A helical minibinder and the surface of a CbrC family protein

The surface covered by the binder, on a CbrC family protein from Actinomycetes, consisted of a long loop and parts of two flanking helices. It mixed nonpolar side chains, including a phenylalanine and several prolines, with acidic groups and an arginine.

Target sequence: MTQPRFRYHPDPVATGSAVPTVEACVLCGVARGWRYAGPIYGRQADVLCLYCIASGEAARALTGAVDFPCMFTDATNVPPGVPFAVVEEVTQRTPGFASWQQPSWLYHCGDGAAFLGPAGYEELRAHPDALEMMRDDLHQLGWPADQVGAMLRRMDAAGEPTAYLFRCLHCDVHLASWDAG

Starting binder, 93 residues: MLEDVIEQVEKVIKKVKKYIKKGEPKEVHYVAYMQVLLLKMMAEKMDPDSEEAKITRDHIEKLIDLIENPNEEAPEKILKLQKKFKKKLKKLQ

Structure prediction before any mutation:
Amino acid sequence: MTQPRFRYHPDPVATGSAVPTVEACVLCGVARGWRYAGPIYGRQADVLCLYCIASGEAARALTGAVDFPCMFTDATNVPPGVPFAVVEEVTQRTPGFASWQQPSWLYHCGDGAAFLGPAGYEELRAHPDALEMMRDDLHQLGWPADQVGAMLRRMDAAGEPTAYLFRCLHCDVHLASWDAG
Amino acid sequence: MLEDVIEQVEKVIKKVKKYIKKGEPKEVHYVAYMQVLLLKMMAEKMDPDSEEAKITRDHIEKLIDLIENPNEEAPEKILKLQKKFKKKLKKLQ
Repeated sequence: MTQPRFRYHPDPVATGSAVPTVEACVLCGVARGWRYAGPIYGRQADVLCLYCIASGEAARALTGAVDFPCMFTDATNVPPGVPFAVVEEVTQRTPGFASWQQPSWLYHCGDGAAFLGPAGYEELRAHPDALEMMRDDLHQLGWPADQVGAMLRRMDAAGEPTAYLFRCLHCDVHLASWDAG
Repeated sequence: MLEDVIEQVEKVIKKVKKYIKKGEPKEVHYVAYMQVLLLKMMAEKMDPDSEEAKITRDHIEKLIDLIENPNEEAPEKILKLQKKFKKKLKKLQ
């Protein structure tokens, strides 16, 4: 079973943002085998296929309020110089991911980064650049230096706290964010 | 449709004024991003040959330029664009 291609979310099945279903998509009426399992910031849909996300039809159909466009992830903290078309694709034509708080997509080299999935300490250790980014974030939040290492070691891909791993599409550096409930 | 767009821009003007006074230019750019997303969807439902659609598309284009080329003056320029957009729409009522 093929999936639509997502530049910023290459494998939604592996990340858990797509799960199996026998049901038809409520928007297009086609049973595609997979449904979106992440959050929808807009009107809700019980069974939503990935093709409706990729085409932009899901975002158009699920926008309900005059000041609340439907998005599958937030546009918070977009760096300067990222083209609007990138933000549009990330927020409206890319599957989001489940998180404890409202997720924030990461950007690098003037483009969106590719989401690789939830991560724990073991996954982060393979990517020193992402681990360093998280260490710096904890220091900026005011965590005592002697507690930062312990906090990073508690990161759990399937638990809490959770990290979220990304890769730059241009230079291949890894980036991460994290949250807890 | 026209009334919905006017309501939307009035809400944006209020938010942009607030964030300019607070010295929070990142929040002004975020509000502008959100407005462009919403206005593009609203414009798809308009008659493409209507004056409302032409005014809305012109506004979207100018906002995107400011969002993509941010500078120290961008928040005030965004506010001016919003006020101008509102005035043009109200003339159609």

The binder's second helix lay across the middle of this site. Its first helix met target V66 and D67, and its third met target P83 and F84. Each candidate was compared with the working design, meaning the best so far. All structures and outcomes came from computational prediction, and nothing was measured in a laboratory.

1. The first candidate combined E7->K and E68->R. Binder E7, in the first helix, had grazed target V66, while E68, in the third, had rested on target P83 and hydrogen-bonded to the backbone of F84. With both substitutions, the complex was predicted to be far less stable, and the starting design stayed. No reliable pose emerged, so neither charge reversal could be singled out.

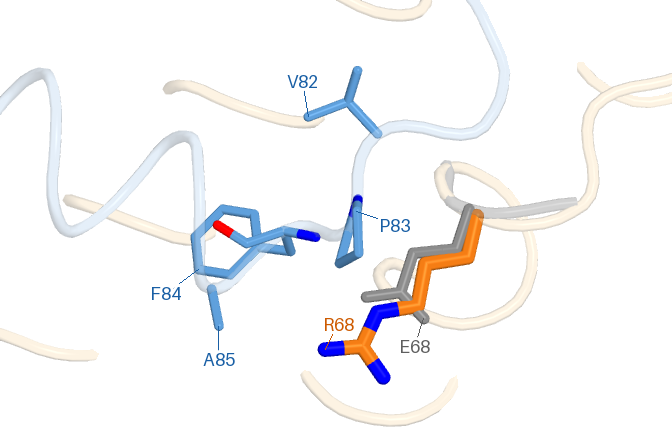
Binder E68->R overlaid on the earlier pose near target P83 and F84, with the old side chain gray, the new one orange and target residues blue. In every panel, a dashed line is a polar contact in that particular model; the text counts only contacts that most of the models share.

2. E68->M alone replaced the glutamate that bonded to the backbone of target F84. If tested, this candidate was expected to come out behind the working design, and it was set aside. Methionine touched target V82, P83 and F84 but made no hydrogen bond, which probably explained the decline. The salt bridge from binder E44 to target R60 also disappeared.

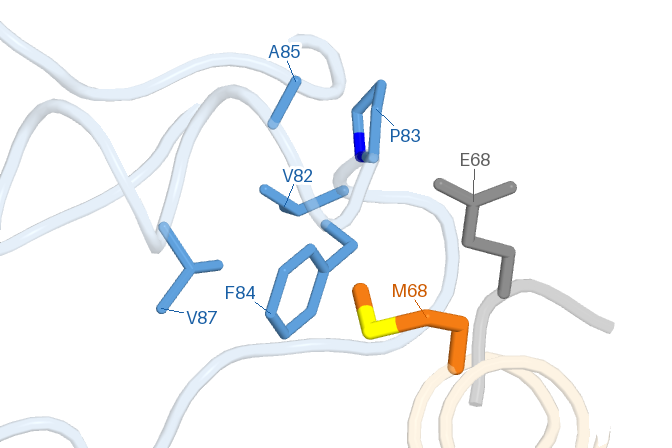
Binder E68->M beside target V82, P83 and F84.

3. Q8->I changed a first-helix glutamine that lay against target V66. Predicted binding stayed put, and Q8 was retained. Isoleucine met the same valine, suggesting that extra hydrophobicity offered little here. Binder E44 again lost its salt bridge to target R60, this time without evident cost.

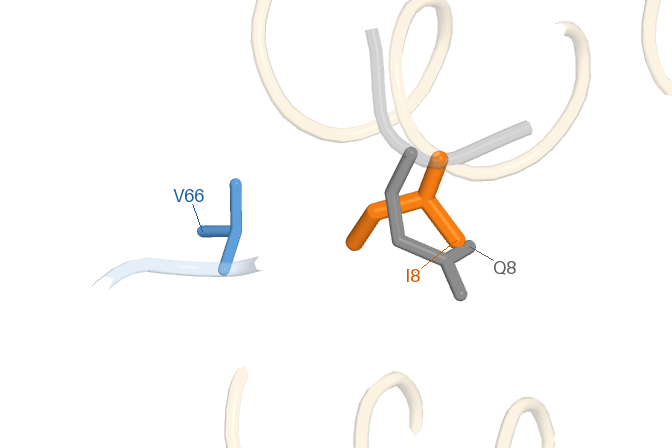
Binder Q8->I beside target V66.

4. Y30->F removed the hydroxyl of a second-helix tyrosine that hydrogen-bonded to target D74 and covered A75 and T76. Carrying it, the binder was predicted to attach with about equal firmness, so Y30 stayed. The ring kept target A75 and T76 and added M71, while binder Y33 gained hydrogen bonds to target T91 and the V87 backbone. These gains may have offset the lost bond.

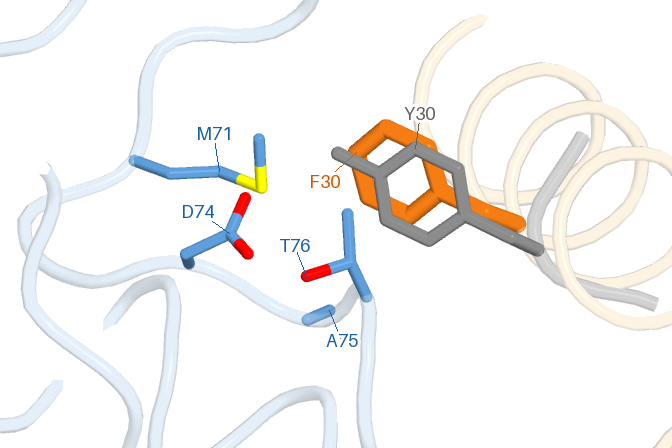
Binder Y30->F among target M71, D74, A75 and T76.

5. V36->A shortened a second-helix side chain that touched target F84. The bottom line was improved predicted binding, and this became the working design. Alanine still touched F84, and binder K40 gained a salt bridge with target E88. The smaller side chain probably let the helix settle more comfortably against the ring.

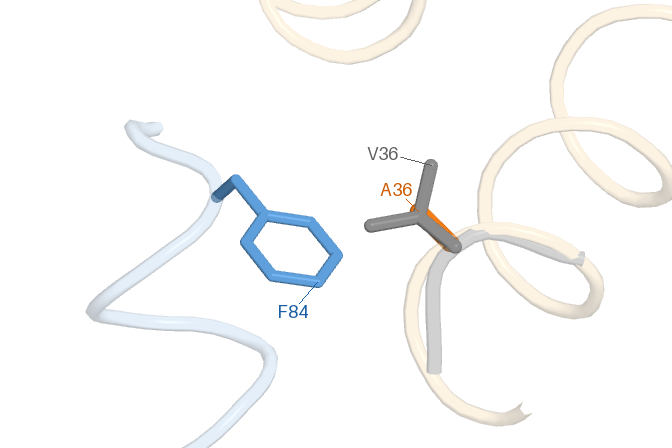
Binder V36->A against target F84.

6. E44->W replaced the second-helix glutamate paired with target R60. The modelled complex was about as stable as before, and the substitution was not kept. Tryptophan lay against the arginine, perhaps compensating for the salt bridge with its broad ring, while binder P70 lost contact with target P80.

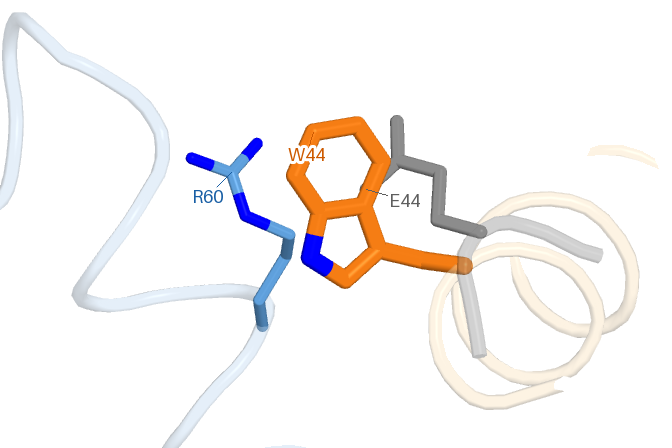
Binder E44->W beside target R60.

7. D65->E lengthened a third-helix side chain that had no lasting contact with the target. The candidate was expected to finish level with the working design, which stood. Glutamate found no steady partner either, the likely reason for the indifference, although binder E68 stopped packing against target F84.

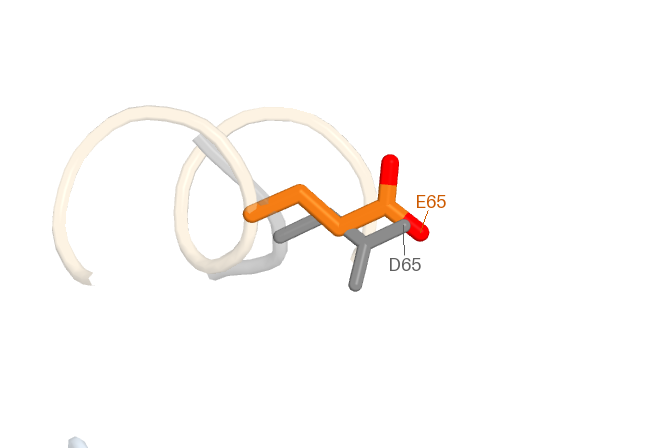
Binder D65->E, with no target residue near enough to be drawn.

8. K11->I replaced a first-helix lysine that formed a salt bridge with target D67. Predicted binding went up, and the substitution joined A36 in the working design. Isoleucine packed against D67, as did binder Q8, and binder K15 took over the salt bridge. Binder D4 and L38 lost touch with target V66, but adding packing while preserving the charge pair seemingly mattered more.

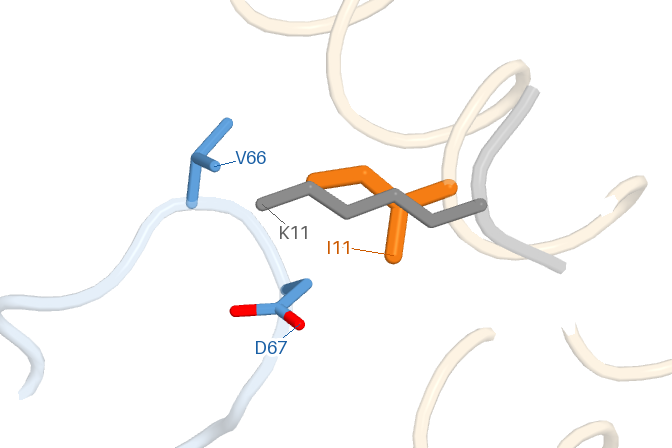
Binder K11->I near target V66 and D67.

9. I11->K and M34->Y came together. Binder I11 had touched target D67, and M34, in the second helix, had nestled against target F68, P69 and M71. Carrying both, the binder was predicted to attach far less firmly, and neither was kept. Lysine held no steady contact, and binder K15 lost its salt bridge. Tyrosine kept target M71 and reached D74 and A75 but left F68 and P69. Losses at both positions plausibly contributed.

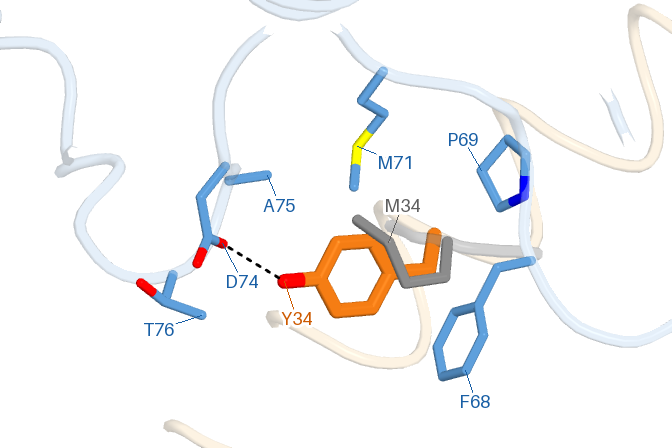
Binder M34->Y among target F68, P69, M71, D74 and A75.

10. L37->F enlarged a central second-helix residue that touched target P69, F84, E88 and Q92. On balance, predicted binding was unaffected, and leucine remained. Phenylalanine kept those partners and added target M71 and V87, but the salt bridge from binder K40 to target E88 was among the contacts lost, possibly cancelling the gain.

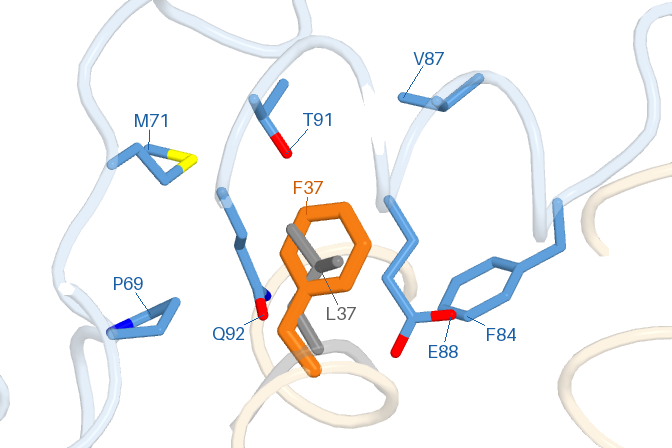
Binder L37->F among target P69, M71, F84, V87, E88 and Q92.

11. L37->V shrank the same leucine, seated between target P69, F84, E88 and Q92. With valine, the complex was computed to be about as stable as before, and the working design stood. Valine gave up E88 but held the others, suggesting that this site tolerated nonpolar side chains of several sizes.

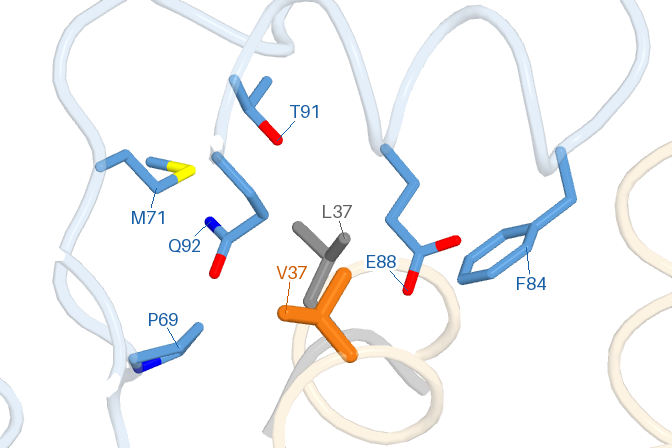
Binder L37->V near target P69, F84, E88 and Q92.

12. E44->D shortened the acidic side chain that bridged to target R60. The prediction placed this candidate behind the working design, so E44 stayed. Aspartate made no stable target contact, and binder E68 lost its packing on target F84. Since tryptophan had been tolerated, reach may have mattered more than charge.

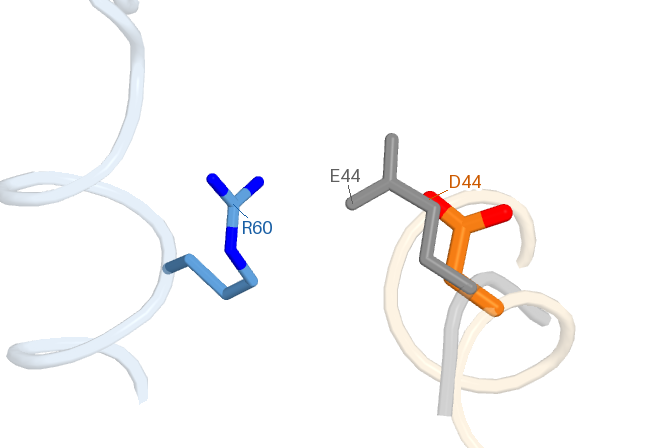
Binder E44->D near target R60.

13. Y33->I and M41->I both altered the second helix. Binder Y33 had touched target F84 and V87, while M41 had spanned target A59, R60, T63, P69 and Q92. Computed binding rose, and both entered the working design. Binder I33 met target V78 instead, and I41 kept target A59, R60 and T63. Binder I67 reached target F84, and binder P70 met target P80. The compact side chains may have improved the overall seating, but their separate effects were unknown.

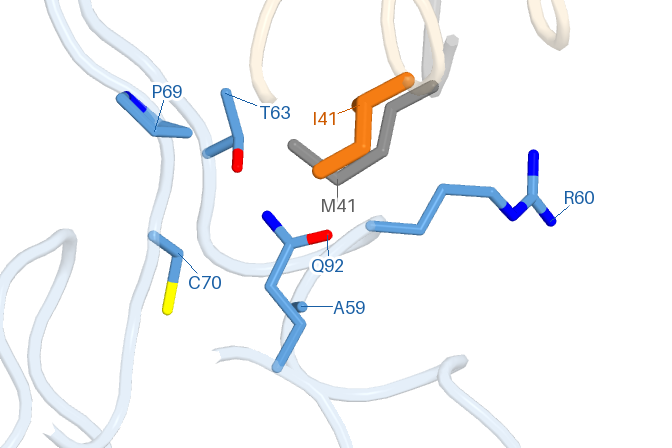
Binder M41->I among target A59, R60, T63, P69 and Q92.

14. L37->R was paired with E44->I. Binder L37 had still contacted target P69, F84, E88 and Q92, whereas E44 by now only brushed target R60. Carrying the pair, the binder was expected to attach far less firmly, and both were dropped. No dependable pose remained to inspect. Burying a charge at a largely nonpolar site was a plausible cause, though arginine was never tried alone.

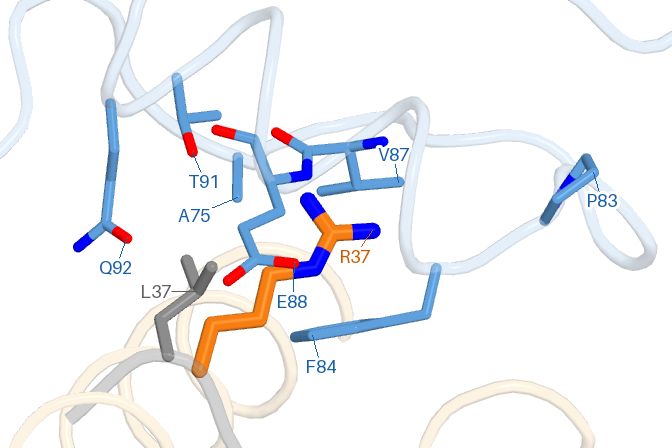
Binder L37->R overlaid on the earlier pose near target F84, V87, E88 and Q92.

15. V9->A trimmed a first-helix residue without persistent target contacts. The net result was essentially unchanged predicted binding, and V9 was retained. Alanine likewise stayed clear of the target, which probably accounted for the tolerance, although binder L38 lost contact with target D67.

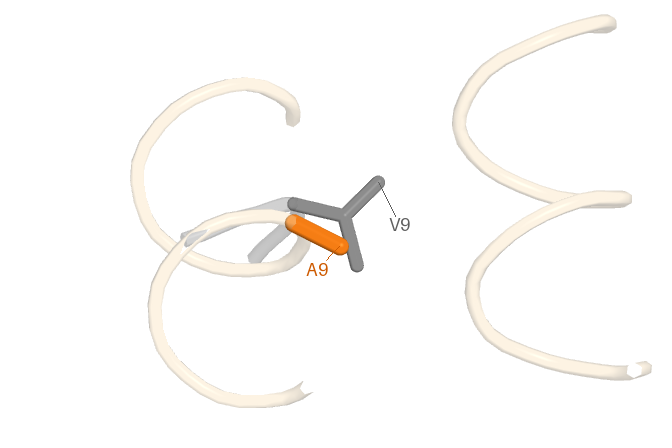
Binder V9->A, with no target residue close enough to appear.

16. Q8->K and I11->V changed first-helix residues that rested on target V66 and D67, respectively. With both substitutions, the complex was predicted to be far less stable, and neither was adopted. The binder could not be placed with confidence, so contacts offered no explanation and the effect could not be assigned to either change.

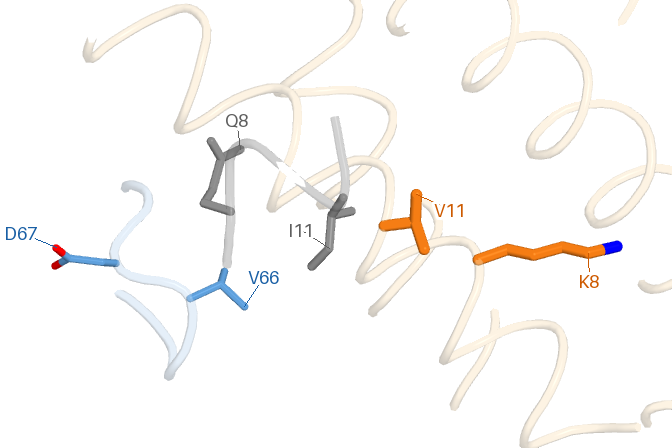
Binder Q8->K and I11->V near target V66 and D67.

The best design overall was candidate 13, carrying K11->I, Y33->I, V36->A and M41->I. It ranked far above the start in predicted binding, and its interface was modelled with confidence.

Final binder: MLEDVIEQVEIVIKKVKKYIKKGEPKEVHYVAIMQALLLKIMAEKMDPDSEEAKITRDHIEKLIDLIENPNEEAPEKILKLQKKFKKKLKKLQ

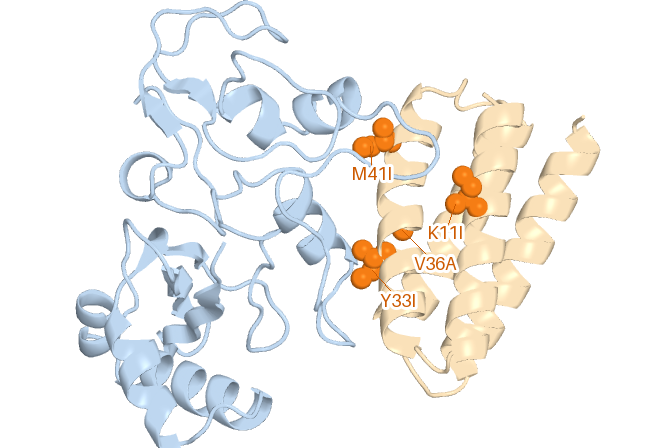
The whole final complex, with the target pale blue, the binder pale orange and side chains that differ from the start as orange spheres.

The predictions favored a largely nonpolar second helix at the heart of the interface: binder M34 and L38 against target F68 and P69, a small alanine at 36 against target F84, and a nonpolar residue at 37, where leucine, valine and phenylalanine served about equally. Isoleucines at binder positions 33 and 41 were favored as a pair, and either tyrosine or phenylalanine suited position 30.

Around this core, they favored binder I11 against target D67, binder K40 paired with target E88, and a hydrogen-bond acceptor such as glutamate at binder position 68 for the backbone of target F84. They disfavored methionine at 68 and a short aspartate at 44. Every steep predicted loss involved a double substitution that introduced lysine or arginine at the interface, which argued for caution with new positive charges there, although charge was never isolated as the cause.